Engineer: How does a small helical binder cover a surface where exposed aromatic and aliphatic side chains sit beside acidic ones? That is the problem on the DUF4426 domain-containing protein from a Xanthomonadales bacterium.

The target, possibly one domain of that protein, is: MKSILVILLLVISQFSFSDDSNTVSNKDYQVFYNAFPSTFLTPEVAKNYQIERSANRGLFNISIRKKNNDTSKPAKAKLIVSAKNLLGQEKLVDVKEIIEAGEAIYYIGSFSVSEEEVIHFNIDVIPENSQTSLNVKFTHEF

The starting 63-residue minibinder is: MTPEEKDAEMRRMLPMMERELDEAIERAKEKGGLTLTVQMKALEYSNYPGGYERFRAAVAAAQ

Predicted starting complex, target first:
């Protein structure tokens, strides 16, 4: 009975780490990230935040939470963004901070994309009032 | 992870993710419409097979 329980716990922890993580963490912060076409936003949401919605615009989201024991809260950060396609061409990224009180703080980056263009992101996240940063690297095909 | 393990994880996670999305939609209605929070939670749901297509259908139906 004890040996089976220990084996099950070890198996669960291994799989839960690897399978659904669009996140980077350190001791104090967790960063969530995604990239998606601007047309994923409804026209209402895009209009409300003055985000261009078109077939030629891609978006990313960075959201930061500060850990406090068994809870977390939204945190502000400075972002240093690099976004390059497969040809090494740098994308001009416009970043907006969007605060939805009681929910989260979103950093939405906007940039031009062509259909099926692959973008490599390398984003340094520097939480406000922190001496350390988190590095987010990922690739997305639009 | 095997297809069976992926399916089991999905069955475990989906009810919680659906509840969180539903709760975010209710809060958004109180604020007068869809929010970025609703869309970001729905995007997280789309990380599971078929989730994005279901979300797109639900958004289209709500328009």

Analyst: It has to bury greasy groups while leaving charged ones with partners or water. Every structure and outcome here is predicted, and none is measured. Initially, binder helix 2 lies across target F36, F40, V45 and Y106, while helix 1 reaches target E103. Each step edits the reference, the best binder so far.

Engineer: Take T35V/N47Y first. Loop residue T35 grazes target V45 and E100, and N47 on helix 2 grazes target N22 and N34.

Analyst: The modelled interface deteriorates sharply, with no reliable placement of the binder. Such light contacts do not explain so large a loss.

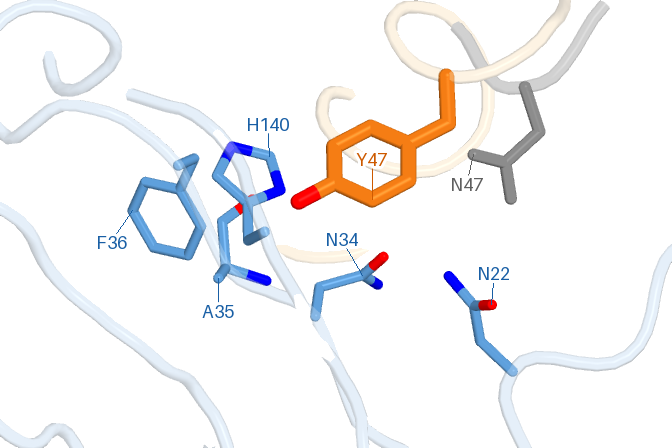
N47Y laid onto the earlier pose, with the old side chain gray, the new one orange, and target residues including N22, N34 and F36 blue. The close-ups each come from a single predicted structure, whose polar contacts are dashed; the description keeps to bonds found in a majority of the models.

Engineer: What about Q39N/A42Y/E44Y on helix 2? Q39 hydrogen-bonds to target F40 and T42 and rests against L41 and V45. Binder A42 and E44 skim target F40 and N34, respectively.

Analyst: The modelled interface deteriorates. In a shifted pose, binder Y42 meets target F40 and Y44 finds no steady partner. Binder N39 keeps target F40 and L41 but loses T42 and V45, perhaps because it is shorter.

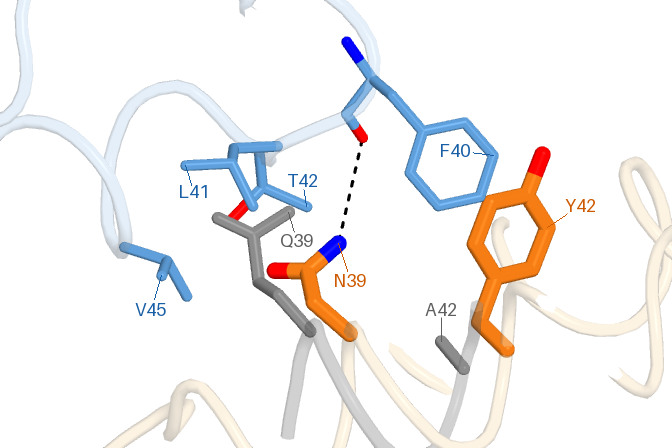
Q39N and A42Y beside target F40, L41, T42 and V45.

Engineer: And R27E/L36F/L43F? R27 on helix 1 forms a salt bridge with target E103. On helix 2, L36 nestles among target V45, Y49, I98, Y106 and I108, and L43 covers target N34, F36 and F40.

Analyst: There is a large deterioration, and no dependable pose emerges. Charge repulsion and crowding by the rings are both plausible.

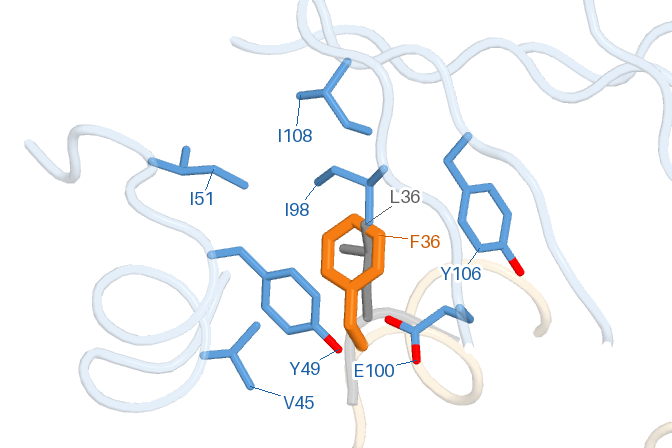
L36F among target V45, Y49, I98, Y106 and I108.

Engineer: Next is G33R/T35W/T37R. The loop's G33 and T35 hardly reach the target, while T37 on helix 2 hydrogen-bonds to target E100 and Y106.

Analyst: The modelled interface deteriorates severely, leaving the placement uncertain. Arginine might seem suited to acidic neighbours, but these larger side chains may not fit.

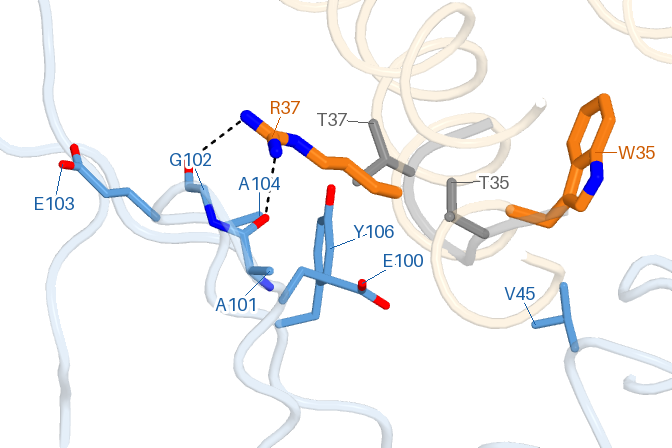
T37R and T35W near target V45, E100, E103 and Y106.

Engineer: How does G33E/Q39N/L43S fare? G33 brushes the target's E44, and binder Q39 and L43 both contact target F40.

Analyst: It brings a steep deterioration, with no trustworthy pose. Serine probably covers the aromatic patch poorly, though the added acid and shortened amide may contribute.

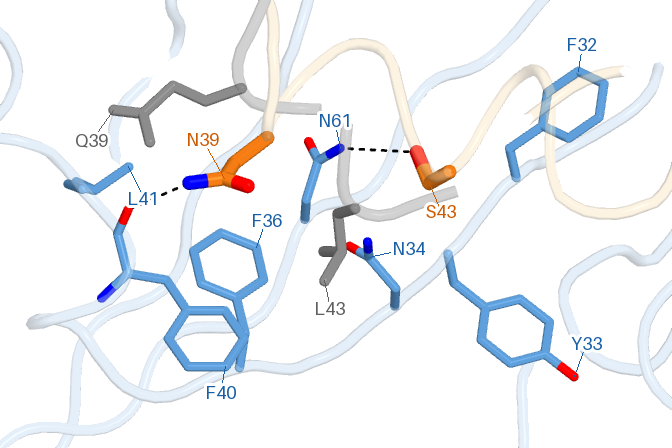
Q39N and L43S beside target N34, F36, F40 and L41.

Engineer: Consider T37Y/Y48N. T37 bonds to target E100 and Y106, and Y48 on helix 2 only grazes target D20.

Analyst: The modelled interface deteriorates greatly, and the binder has no settled position. Replacing the closely engaged threonine with a ring is the likelier cause, though it is not isolated.

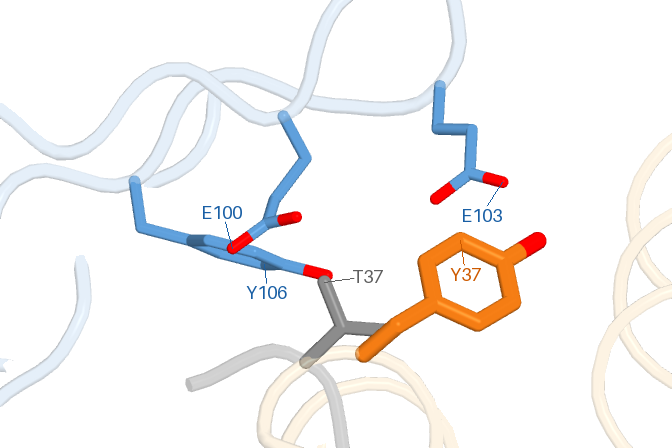
T37Y beside target E100, E103 and Y106.

Engineer: What of P15E/G50A, one edit in each helix? Neither old residue has a steady target contact.

Analyst: The modelled interface is essentially unchanged in quality. The pose moves, but neither new residue engages the target, which may be why. The starting design remains the reference.

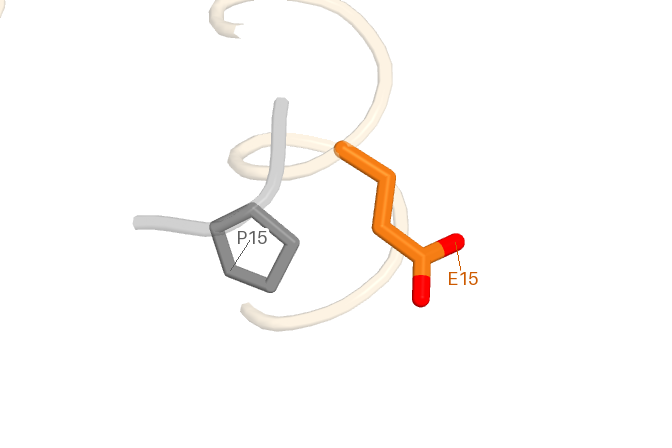
P15E, with no target residue close enough to draw.

Engineer: Then M13Q/Q39M/Y52F. M13 on helix 1 has no steady partner, Q39 bonds to target F40 and T42, and Y52 on helix 2 leans on target F40.

Analyst: The modelled interface improves, and this becomes the reference. In a shifted pose, binder Q13 hydrogen-bonds to target Q30, M39 lies over target F40, L41, T42 and V45, and F52 meets target I12 and F17. Binder M17 also gains target F32. Methionine may suit that largely nonpolar patch better than an amide, but the edits share the credit.

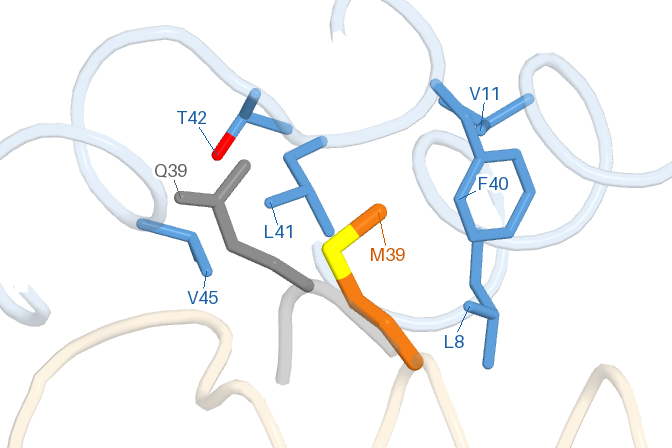
Q39M against target F40, L41, T42 and V45.

Engineer: From that reference, what does D22T/R27E/E53R do? Only R27 has a steady partner, target E103.

Analyst: It makes the modelled interface deteriorate. None of the new residues holds the target, and the bridge to E103 is gone, although binder E9 gains one with target K67. Putting an acid near an acid is the likely cost.

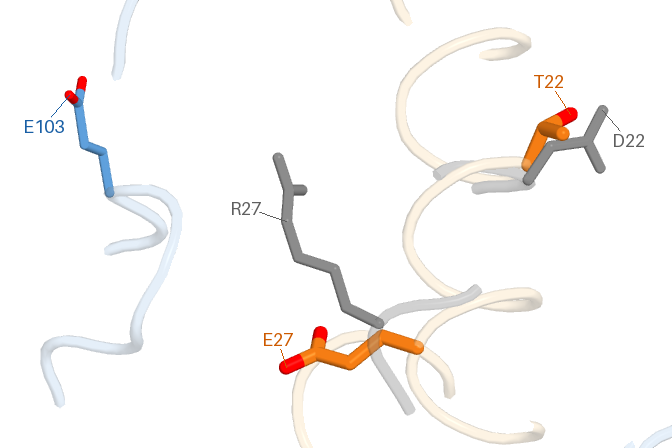
R27E and D22T, with target E103.

Engineer: And K29E/N47Q/F52Y? K29 on helix 1 skims target M1 and I4. N47 now hydrogen-bonds to target N34 and touches F17 and N22, while F52 rests on target I12 and F17.

Analyst: The modelled interface deteriorates. The pose shifts, binder Q47 only brushes target N22 and N34, and the other new residues lack steady contacts. Helix 1 loses target Q30 and F32, suggesting that binder N47 or F52 helps hold the reference pose.

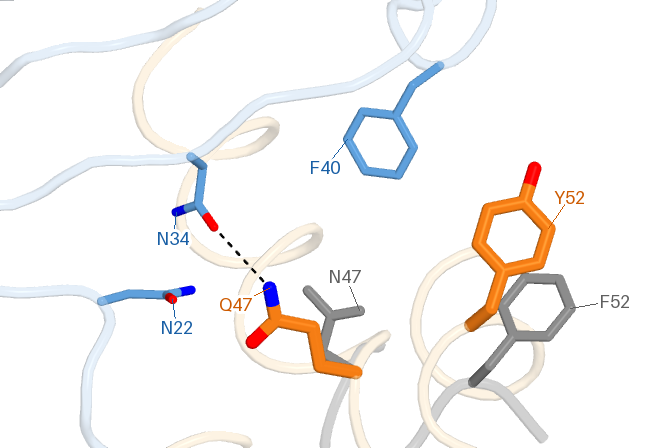
N47Q and F52Y near target N22, N34 and F40, with the old binder laid onto the new pose.

Engineer: What happens with E20W/F55M? E20 on helix 1 pairs with target R65, and F55 on helix 2 touches target L8 and L9.

Analyst: Here the modelled interface deteriorates. Binder W20 lies against target F32 and R65, and M55 reaches target I12, but binder Y48 loses target Q30 and F32. The new packing may not repay the lost salt bridge.

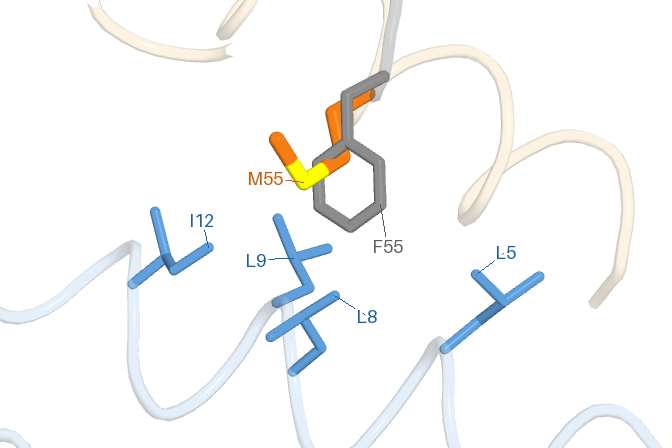
F55M near target L5, L8, L9 and I12.

Engineer: Take R27H/T37I/R56L. R27 pairs with target E103, T37 bonds to target E100, and R56 on helix 2 grazes target L9.

Analyst: The result is a deterioration. Binder H27 touches target E100 and A101, I37 touches target E100, A104 and Y106, and L56 meets target L9. Packing replaces polar bonds at the acidic patch, probably a poor exchange.

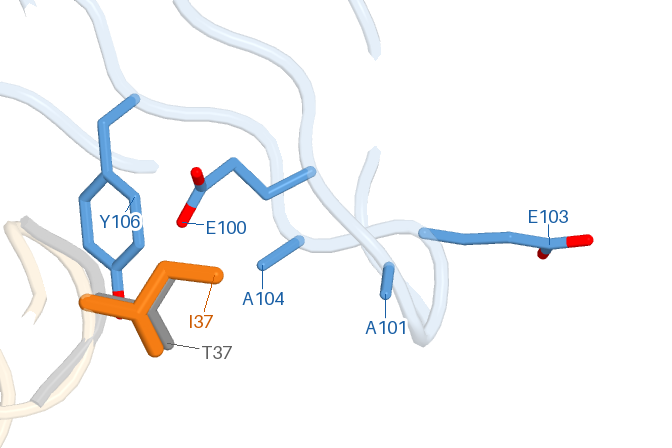
T37I among target E100, E103, A104 and Y106.

Engineer: How about A42P/N47Q? A42 sits against target L8 and I12, and N47 bonds to target N34.

Analyst: The modelled interface deteriorates markedly. The pose moves, binder P42 has no steady contact, and Q47 merely skims target D20, S21 and N22. Proline lacks the backbone hydrogen that a helix uses for bonding, so it may distort helix 2.

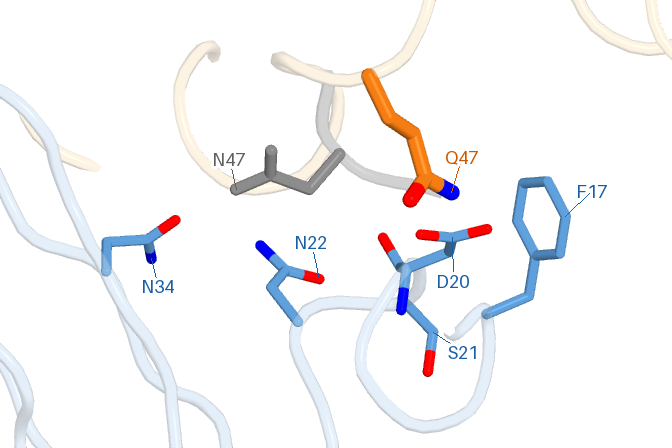
N47Q near target F17, D20, S21, N22 and N34.

Engineer: Next is Q13K/Y48H/F55Y. Q13 and Y48 both bond to target Q30, Y48 also covers target S21, T23 and F32, and F55 touches target L8 and L9.

Analyst: The modelled interface deteriorates. In a changed pose, binder K13 pairs with target D20 and Y55 bonds to the backbone of target F40. However, binder H48 disengages and E20 loses target R65, losses that seem to outweigh the gains.

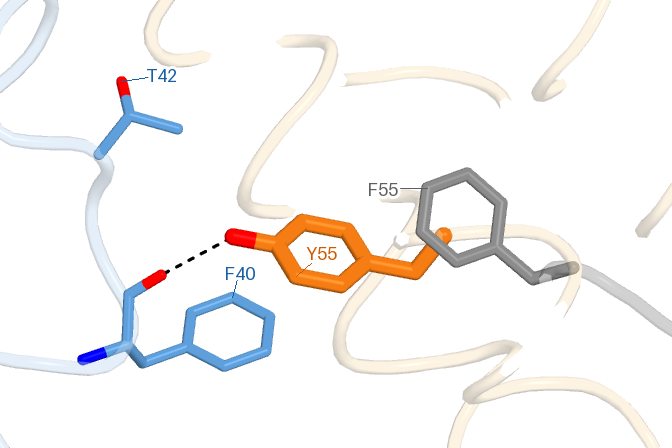
F55Y beside target F40 and T42, with the old binder laid onto the new pose.

Engineer: And R27K/M40W/N47Y? M40 on helix 2 sits among target F36, F40, N61 and Y106. Binder R27 and N47 hold target E103 and N34.

Analyst: A large deterioration follows. Binder K27 touches target E103 without a salt bridge, W40 spreads toward target Y33 and N34, and Y47 loses the hydrogen bond. The bulkier rings may force the accompanying shift in pose.

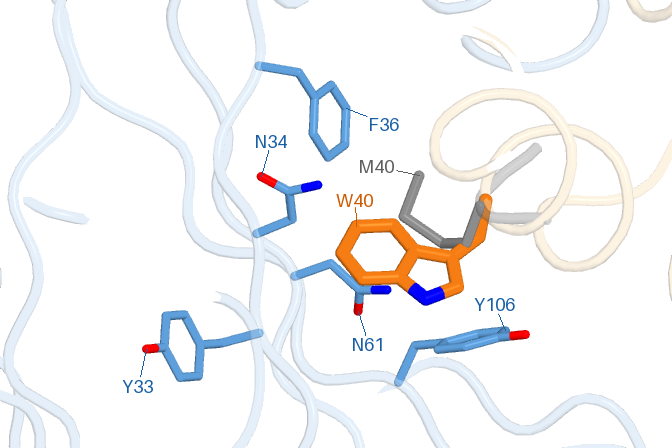
M40W among target Y33, N34, F36, N61 and Y106, with the old binder laid onto the new pose.

Engineer: What about T35Y/T37Y/F55W? T35 brushes target V45, Y49 and E100, T37 bonds to target E100, and F55 meets target L8 and L9.

Analyst: The modelled interface deteriorates sharply, without a credible pose. Every replacement of binder T37 so far accompanies a loss, suggesting a need for a small polar residue, though none comes alone.

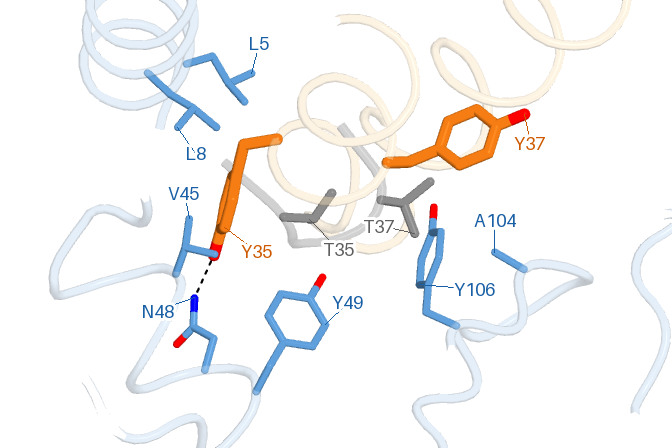
T37Y and T35Y near target V45, N48, Y49 and Y106.

Engineer: Consider L36T/A42I/L43R. L36 contacts target V45, Y49 and I98, A42 contacts target L8 and I12, and L43 covers a patch including target F36 and F40.

Analyst: The deterioration is severe, and the placement is unresolved. Threonine offers less nonpolar surface, and arginine would probably bury a charge without a partner.

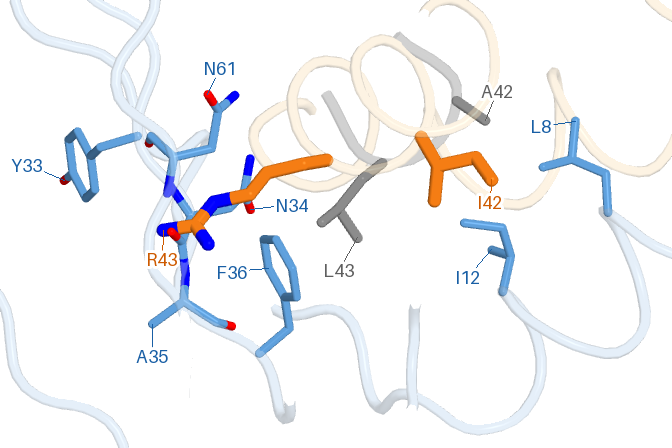
L43R and A42I laid onto the earlier pose, near target L8, I12, N34 and F36.

Engineer: How does M10V/A28F/A42V fare? On helix 1, M10 touches target S21 and A28 grazes target I4. A42 lies against target L8 and I12.

Analyst: The modelled interface deteriorates heavily, with no convincing pose. Valine is a weaker helix former and phenylalanine could crowd the fold, but the contacts do not settle the cause.

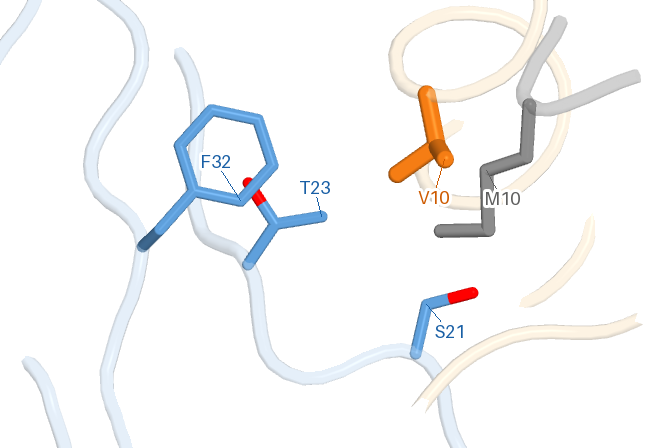
M10V near target S21, T23 and F32.

Engineer: And P49L/E53R? Both positions are on helix 2, with no steady target contact.

Analyst: The modelled interface improves greatly, making this the reference. Neither new residue holds the target, but binder R54 gains a hydrogen bond to the backbone of target D20, while a few contacts lapse, including binder M10 with target S21. The contacts alone explain little. Removing proline may regularize the helix, although no step isolates that edit.

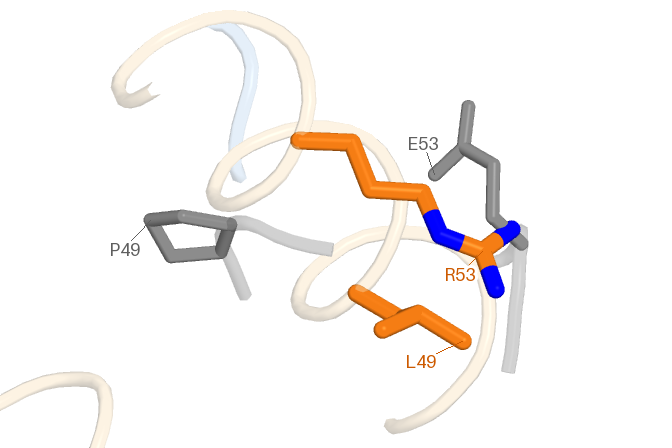
P49L and E53R, with the old binder laid onto the new pose and no target residue close enough to draw.

Engineer: Which design is best overall?

Analyst: The one carrying M13Q/Q39M/P49L/Y52F/E53R, whose predicted interface is confident and much improved over the start.

Its sequence is: MTPEEKDAEMRRQLPMMERELDEAIERAKEKGGLTLTVMMKALEYSNYLGGFRRFRAAVAAAQ

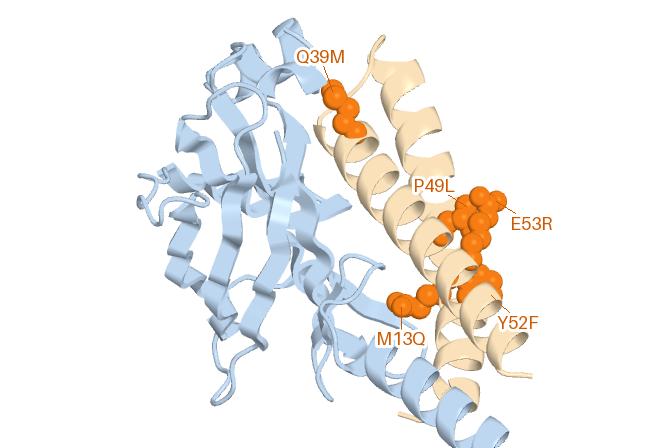
The whole final complex, with the target pale blue, the binder pale orange, and side chains that differ from the start as orange spheres.

Engineer: So what does this target want from a binder?

Analyst: The predictions favor a nonpolar face of moderate bulk on helix 2. That means L36 against target V45, Y49, I98 and Y106, M39 over target F40, L41 and V45, and M40 and L43 on target F36 and F40.

Around that face they favor matched polar groups: binder T37 with target E100, R27 with target E103, E20 with target R65, Q13 with target Q30, and R54 with target D20. Binder M17, N47 and Y48 extend the contact to target F32, N22 and T23, respectively.

Because the edits come in groups, the cautions are inferences. The predictions lean against large rings at binder positions 36, 37 and 40, polar replacements for L36 or L43, an acid at 27, a larger residue at 47, and proline within helix 2.